Substitutions in a minibinder against a Ruminococcus gnavus LytR/AlgR family response regulator

The starting design was a 71-residue minibinder that lay with two helices against a LytR/AlgR family response regulator transcription factor from Ruminococcus gnavus. All structures and binding outcomes described here were predicted computationally, and none was measured experimentally.

Target sequence: MIRIGIVDDEEIMRLKIHQCIKEILKEQESVEIRSYDCAEDFLEEVQKKTRFDILFSDIQMLEMNGLELGKRLQKDVPNLYIIYITAYMEYAVESYKISAYQYILKEDMEIRLPQITRKLLNQIQHEYAQFRIVGTNGIQKKIYFRDIIYGKRKIASTCSKSSDVR

Starting design: MDDQEAREEELKKMLALIAFFRYILRRLYKANKNPEFRKRIKEMQKMVDKMEDILEDKIFEARRERRRERQ

Here is the predicted structure of the unmutated complex.
Amino acid sequence: MIRIGIVDDEEIMRLKIHQCIKEILKEQESVEIRSYDCAEDFLEEVQKKTRFDILFSDIQMLEMNGLELGKRLQKDVPNLYIIYITAYMEYAVESYKISAYQYILKEDMEIRLPQITRKLLNQIQHEYAQFRIVGTNGIQKKIYFRDIIYGKRKIASTCSKSSDVR
Amino acid sequence: MDDQEAREEELKKMLALIAFFRYILRRLYKANKNPEFRKRIKEMQKMVDKMEDILEDKIFEARRERRRERQ
């Protein structure tokens, strides 16, 4: 199951994003969409170990803006595809240091969001088709390669921390 | 940061620049209604779409390479 988060403080925009996603879903696709009116509520779900594959986020929100949200998520959920939807593209580019998968202008959303979402759904489904079965003595688990997070370099880097200065 | 993680971050920065370029093309399209000018803007938008696809596919490739190296 693919899980999509929507974070925007405007209900009309959350519903619009939701509708755009629903219009391109295929019948056989297992997709769950969860909507949040602030970044903090989304982060709480992530801290409860709810996994998200795609996040659509507004940049300008009152308490925590979407760029700060994305920066935190990049550390904790590096495989999350983050798409910003914004009214002000100049503002998003000025904050260039925070890398997202895509930036969509709100006025282009009805054309661009379906195209980007379809491409990502196809890619994520391909990534979920790759897994390894682990376990012994009749207890077996699937470990999807998509769930192997690059951040496990911290576990591996315990042996090579001194070489990161360059 | 390993080579594949740094490569993905660079690719994402390029996508941010592509997004800004797409925005500029849209503003130019709105600002000038001359049919020949608009035709050229549409051609540029198609080229931007192709560059975007290339960069997105490179991000997918960088993520696959990280997973392979972690096996």
């Amino acid at each position: 199951m693919i899980r999509i988060g929507i974070v925007d403080d405007e209900e009309i925009m959350r519903l619009k994003i939701h509708q755009c996603i629903k219009e391109i879903l295929k019948e056989q696709e297992s997709v769950e969409i969860r909507s949040y009116d602030c970044a903090e509520d989304f982060l709480e779900e992530v801290q409860k170990k709810t996994r998200f594959d795609i996040l659509f986020s507004d940049i300008q929100m009152l308490e925590m803006n979407g760029l700060e949200l994305g920066k935190r998520l990049q550390k904790d959920v590096p495989n999350l595809y983050i798409i910003y939807i914004t009214a002000y593209m100049e503002y998003a580019v000025e904050s260039y240091k925070i890398s997202a998968y895509q930036y969509i202008l709100k006025e282009d959303m009805e054309i661009r969001l379906p195209q980007i979402t379809r491409k990502l759904l196809n890619q994520i489904q391909h990534e979920y088709a790759q897994f390894r079965i682990v376990g012994t003595n009749g207890i077996q688990k699937k470990i999807y390669f998509r769930d192997i997070i690059y951040g496990k370099r911290k576990i591996a880097s315990t042996c090579s921390k001194s070489s990161d200065v360059r | 940061m390993d080579d594949q993680e740094a490569r993905e971050e660079e690719l994402k920065k390029m996508l941010a620049l592509i997004a800004f370029f797409r925005y500029i093309l849209r503003r130019l399209y709105k600002a000038n209604k001359n049919p020949e000018f608009r035709k050229r803007i549409k051609e540029m938008q198609k080229m931007v779409d192709k560059m975007e696809d290339i960069l997105e596919d490179k991000i997918f490739e960088a993520r696959r390479e990280r997973r392979r190296e972690r096996q």

The first helix ran across target M89, V93, Y96 and Y103 and reached the acidic pair E107 and D108. The second covered target Y81 and Y101, formed salt bridges with R112 and K119, and ended near F145 and Y150. Each variant was built on the current lead, the best design up to that point, and compared with it. Numbered positions and substituted residues belong to the binder, and the partners they contact belong to the target.

The first variant combined A to I at position 19, F to L at position 20 and R to H at position 67. A19 had rested on target Y103, F20 on M89 and V93, and R67 on F145, R146 and its salt-bridge partner E127. Predicted binding was weaker. No reliable complex emerged, so the responsible change could not be identified.

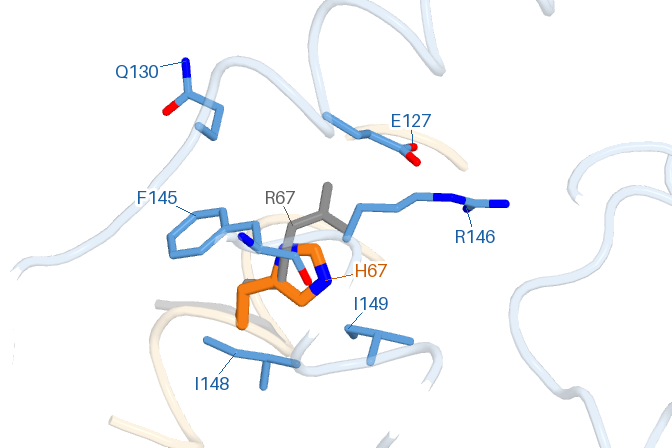
R to H at position 67 near target E127, F145 and R146, with the old side chain gray, the new one orange and target residues blue. Only one of the repeated predictions is pictured each time, with dashes for its possible hydrogen bonds; some don't hold up in repeat predictions, and the text doesn't count them.

Next came K to E at position 13, Y to D at position 23 and F to M at position 60. K13 had touched target Y96, Y23 had contacted M89, E90 and L105, and F60 had sat among Y81, Y101, K119, L120 and Q123. The modelled interaction became much weaker, and the binder's placement was uncertain. Removing two well-packed rings, while bringing an acid near target E90, plausibly contributed.

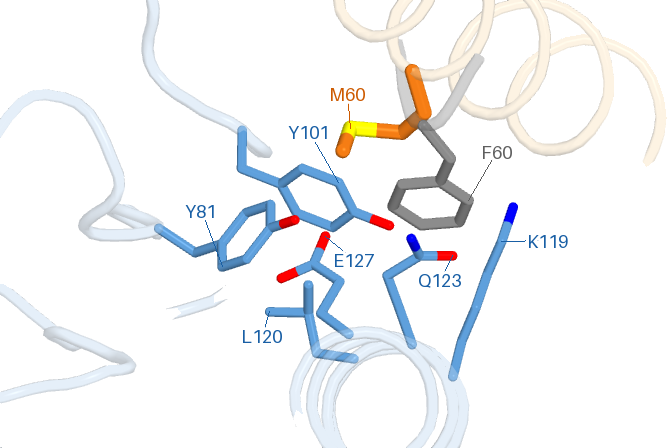
F to M at position 60, with target Y81, Y101, K119 and L120.

K to A at position 12 was paired with R to V at position 66. The lysine had lain against target S99 and A100, and the arginine against Y150. The pair was predicted to be highly damaging. No dependable pose was obtained, although both replacements may have been too short to reach those partners.

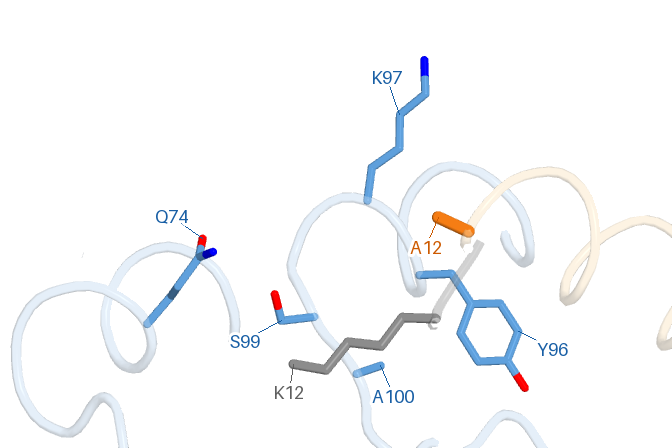
K to A at position 12, with target S99 and A100.

Another variant carried E to K at position 9, K to F at position 13 and R to K at position 26. E9 had hydrogen-bonded to target Q74 and S99, K13 had met Y96, and R26 had bridged to E107 and D108. It was expected to be a stronger binder and became the current lead. K9 only grazed the old partners, F13 packed on Y96, and K26 kept both salt bridges. Ring-to-ring packing may have helped, but its effect was not isolated.

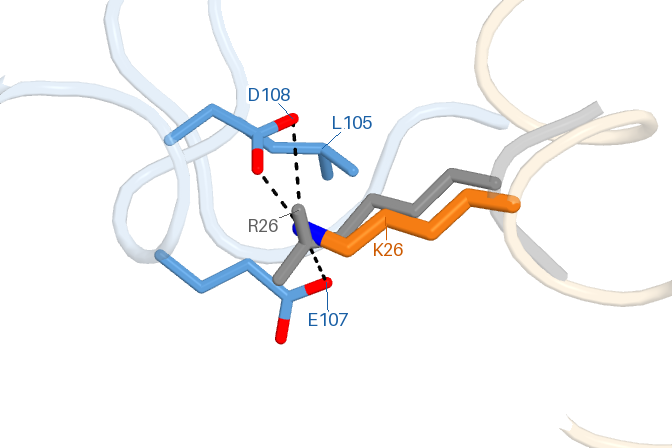
R to K at position 26, with target E107 and D108.

R to M at position 66 was then made alongside R to M at position 67. In the current lead, R66 scarcely reached target N79, while R67 formed a salt bridge with E127. Predicted binding was stronger, and both were kept. M66 packed on I149 and Y150, and M67 on E127, Q130, F145, R146 and I149. Binder R63 took over the bridge to E127, and binder E5 and E8 engaged Y150. Flexible, uncharged side chains probably suited this partly hydrophobic patch.

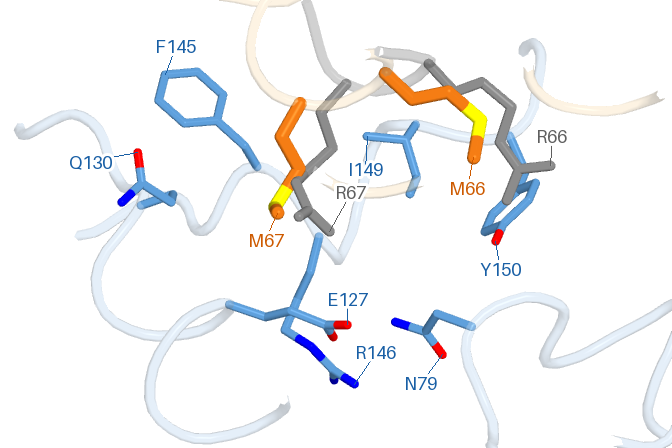
R to M at positions 66 and 67, with target E127, F145, I149 and Y150.

The following variant had F to L at position 13, which packed on target Y96, and K to D at position 26, which bridged to E107 and D108. The modelled interaction weakened. L13 still met Y96, but D26 placed a negative charge beside both acids, making repulsion the likelier cause.

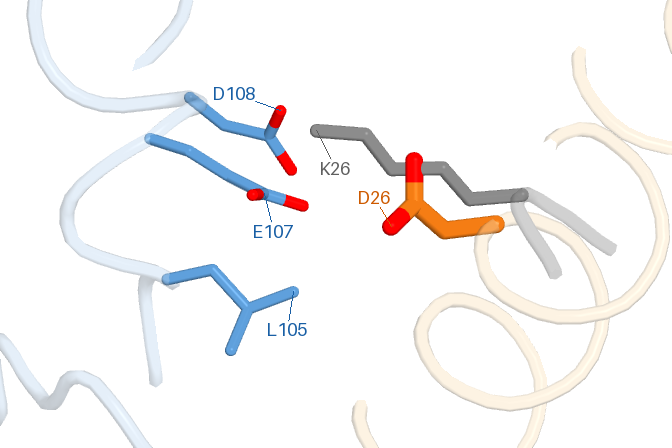
K to D at position 26, with target E107 and D108.

F to M at position 20 accompanied Q to F at position 71. F20 had covered target M89 and V93, and Q71 had touched F145 and hydrogen-bonded to Q130. A far weaker binder was expected. M20 kept the same partners and F71 packed on R132, F145 and I148, but binder M66 lost I149 and M67 lost E127 and R146. The terminal ring may have disturbed the methionines' packing.

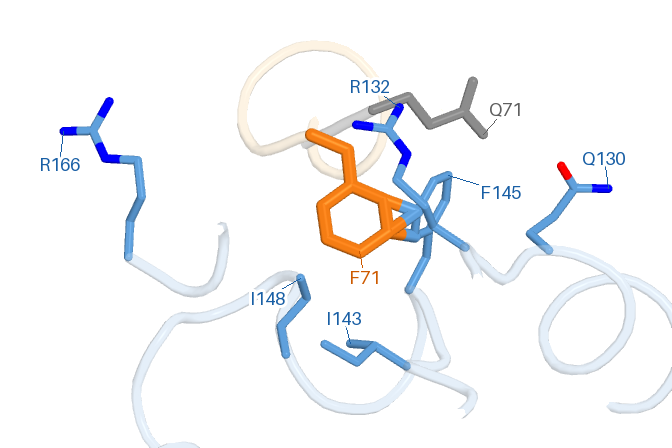
Q to F at position 71, with target Q130, R132, F145 and I148.

E to W at position 5 was tested with R to Q at position 22. E5 had leaned on target Y150, and R22 on R112 despite their like charges. The combination was predicted to be severely damaging. Without a trustworthy pose, the loss remained unexplained, but any relief of charge repulsion was evidently insufficient.

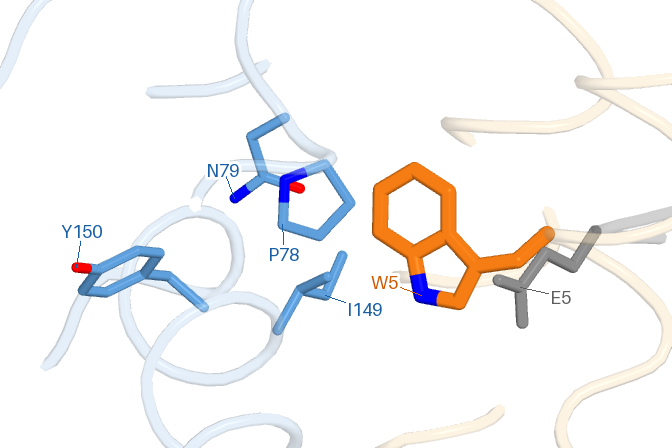
E to W at position 5, with target I149 and Y150.

One variant joined L to W at position 15, A to F at position 19, F to I at position 20 and Q to D at position 71. L15 had brushed target Y101 and Q102, and A19 had brushed M89 and Y103. F20 had packed on M89 and V93, and Q71 had met Q130 and F145. Predicted binding was much weaker, with no well-defined arrangement. Two large new rings may have crowded the first helix off the surface.

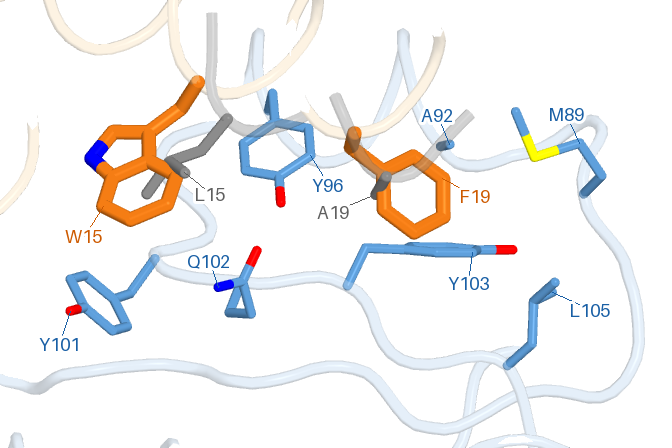
L to W at position 15 and A to F at position 19, with target M89, Y101 and Y103.

A to L at position 16 was combined with R to D at position 64, where the old residues had touched target Y103 and H126, respectively. The pair was predicted to be advantageous and was carried forward. L16 reached both Y96 and Y103, D64 hydrogen-bonded to Q123 and H126, and binder F20 gained contact with A92. Better filling between the tyrosines and the new hydrogen bonds could each have contributed.

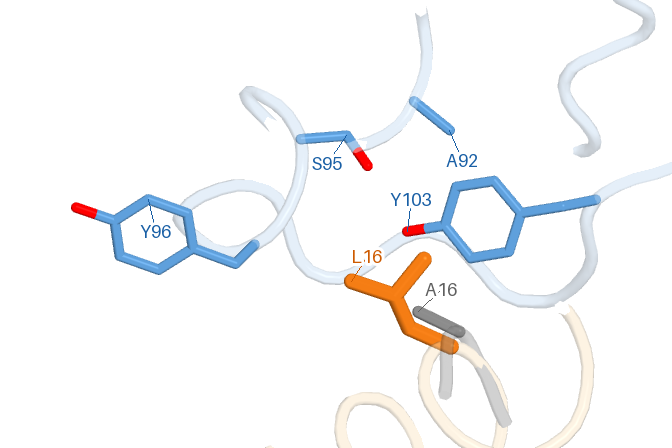
A to L at position 16, with target A92, Y96 and Y103.

The next set was K to E at position 30, K to E at position 42, D to E at position 64 and R to E at position 70. K30 had bridged to target E107, K42 had no stable partner, and D64 had bonded to Q123 and H126. R70 had made packing contacts and backbone hydrogen bonds along the stretch from I148 to I155. This variant was expected to be a weaker binder. E64 kept its bonds, but E30 faced the like-charged E107, E70 retained only I149, and binder E5 and E8 lost Y150. The charge reversals at positions 30 and 70 were plausible causes.

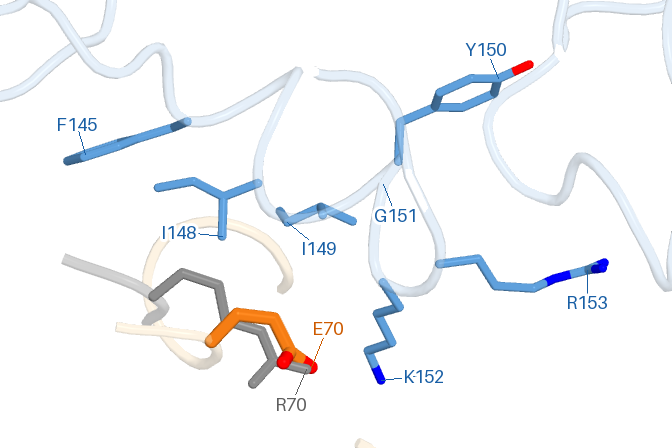
R to E at position 70, with target I148, I149, G151 and R153.

K to T at position 9 came with R to L at position 63. K9 had only skimmed target Q74 and S99, whereas R63 had packed on Y81, hydrogen-bonded to the N79 backbone and bridged to E127. The modelled interaction weakened sharply. T9 remained marginal, L63 packed on I149 instead, and binder E5 and E8 left Y150. Leucine's inability to make the arginine's polar contacts probably mattered most.

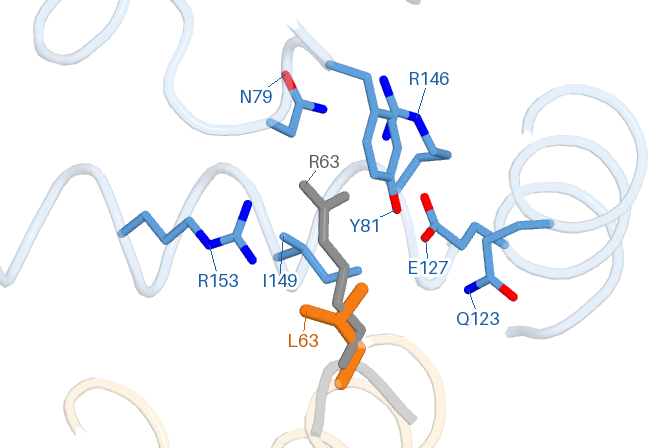
R to L at position 63, with target N79, Y81, E127 and I149.

L to E at position 15 and K to R at position 26 were examined together. L15 had by then settled on target Y101, and K26 paired with E107 and D108. Predicted binding was far weaker, and no credible pose was found. Since arginine had made both bridges in the starting design, suspicion fell more on the acid replacing a hydrophobic contact.

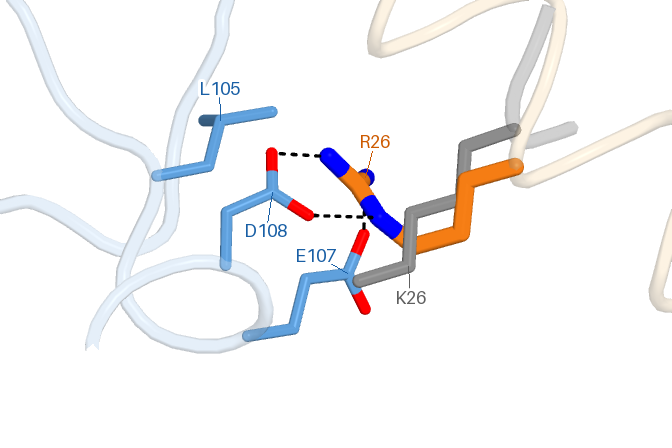
K to R at position 26, with target L105, E107 and D108.

A further variant contained F to I at position 20, K to E at position 42, E to D at position 52 and R to A at position 70. F20 had covered target M89, A92 and V93, and K42 lacked a steady partner. E52 had engaged Q102 and R112, and R70 the stretch from I148 to I155. The modelled interaction strengthened, making this the current lead. I20 packed on V93, while binder L16 gained A92 and A19 gained M89. D52 kept both partners, E42 had none, and A70 made only glancing contact. The smaller residue at position 20 may have let the helix sit closer, and the contacts of R70 appeared dispensable.

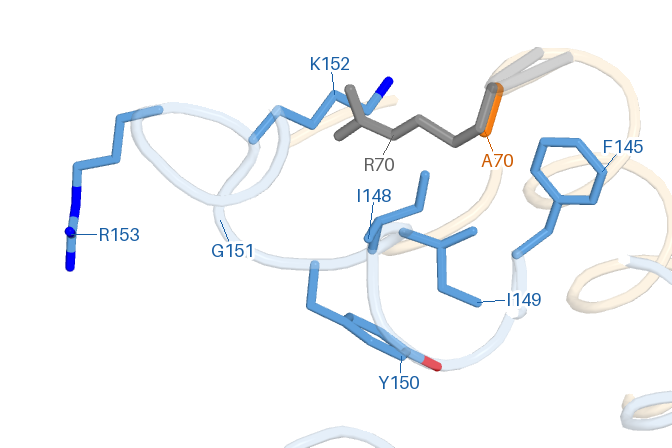
R to A at position 70, with target F145, I148 and I149.

L to H at position 15, K to R at position 26, Q to M at position 45 and A to E at position 70 followed. L15 had packed on target Y101, and K26 on E107 and D108. Q45 had no lasting contact, and A70 had grazed F145 and I149. The set was predicted to be damaging. H15 bonded to the Y101 backbone, binder E56 lost its hydrogen bond to Y101, and R26 held only D108. M45 found no partner, and E70 gained a bridge to K154 that apparently did not offset the losses.

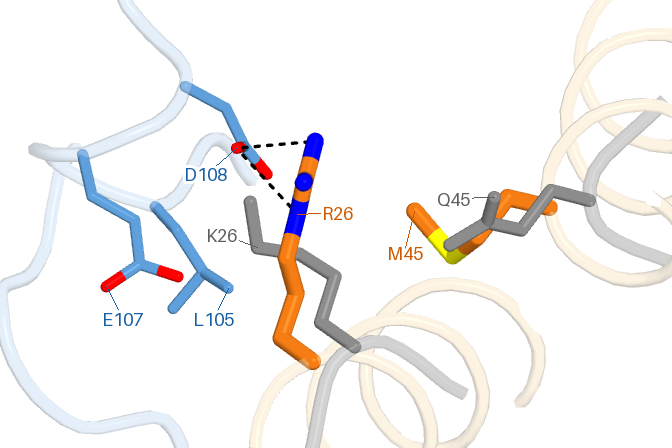
K to R at position 26 and Q to M at position 45, with target E107 and D108.

Another combination was L to A at position 15, R to Q at position 22 and Y to R at position 23. The old residues had packed on target Y101, on R112, and on M89 and L105, respectively. It was expected to be a much weaker binder and could not be placed with confidence. Loss of hydrophobic packing along the first helix was a possible reason.

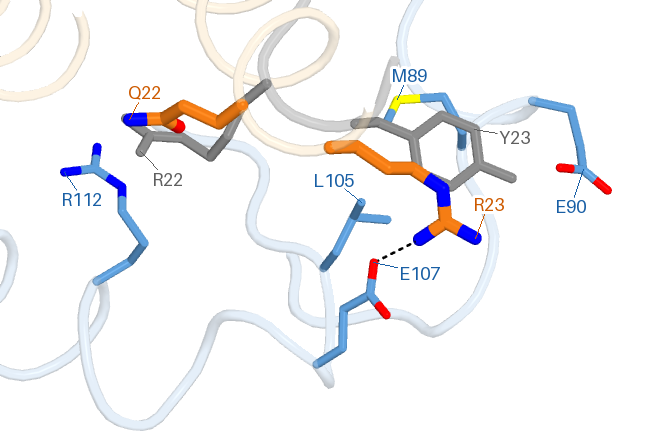
R to Q at position 22 and Y to R at position 23, with target M89, L105 and R112.

L to I at position 15 was grouped with F to I at position 60 and R to K at position 63. L15 and F60 had shared target Y101, F60 had also met Y81, K119, L120 and Q123, and R63 had linked N79, Y81, E127 and Y150. Predicted binding fell steeply. I15 shifted to Q102 and Y103, I60 kept only K119 and Q123, and K63 only Y81 and Y150. Binder D53 also lost K119. Similar chemistry apparently could not replace the original shapes.

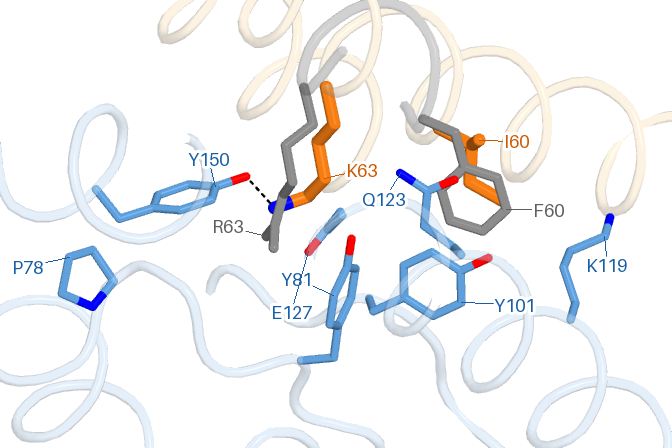
F to I at position 60 and R to K at position 63, with target Y81, Y101, K119 and E127.

A to D at position 19 was introduced with D to S at position 53 and R to K at position 68. A19 had packed on target M89 and Y103, D53 had bridged to K119, and R68 had no regular partner. The modelled interaction became markedly weaker. D19 bridged to R112 and bonded to the Y103 backbone, but binder I20 lost V93. S53 hydrogen-bonded to K119, binder E56 lost its bridge to that lysine, and K68 remained free. Burying an acid and weakening the charge pairing around K119 probably outweighed the gains.

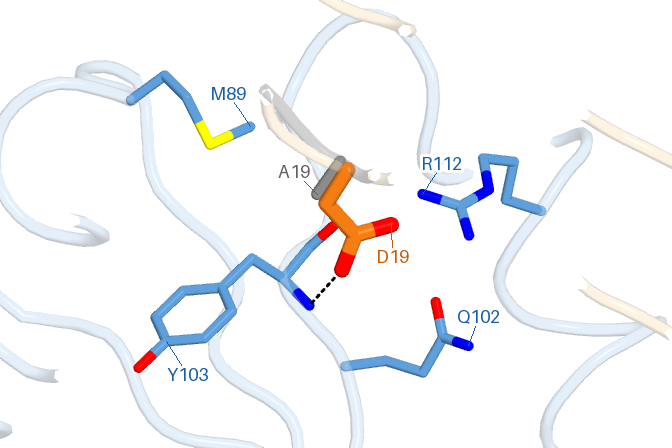
A to D at position 19, with target M89, Y103 and R112.

The best design overall was the lead that introduced I20, E42, D52 and A70, and it retained the earlier K9, F13, L16, K26, D64, M66 and M67. Its interface was modelled with confidence, and its predicted binding was far stronger than that of the starting design.

Final design: MDDQEAREKELKFMLLLIAIFRYILKRLYKANKNPEFRKRIEEMQKMVDKMDDILEDKIFEARDEMMREAQ

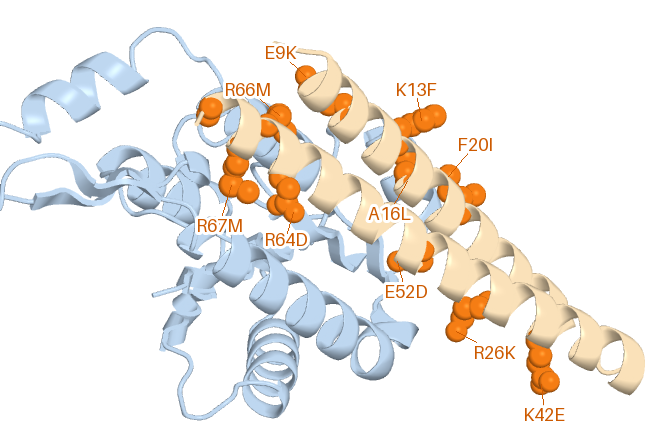
The final complex, with the target pale blue, the binder pale orange and side chains that differ from the start as orange spheres.

Because substitutions were always made in groups, preferences at single positions remained inferences. On the first helix, the predictions favored hydrophobic residues of fitting size against target M89, A92, V93, Y96, Y101, Y103 and L105: leucine at positions 15 and 16, alanine at 19, isoleucine at 20 and tyrosine at 23. They also favored lysines at 26 and 30, facing target E107 and D108.

On the second helix, the predictions favored acids at positions 52, 53, 56 and 57 for target R112 and K119, and phenylalanine at 60 against Y81 and Y101. Arginine at 63 supplied the polar links to N79, Y81, E127 and Y150, aspartate at 64 suited Q123 and H126, and methionines at 66 and 67 suited the patch around F145, I149 and Y150.

The predictions disfavored acids facing target E107 and D108, larger or charged residues at position 19, and variants that replaced binder L15, R22, Y23, F60 or R63. New contacts tended to be a poor trade when they came at the expense of established ones nearby.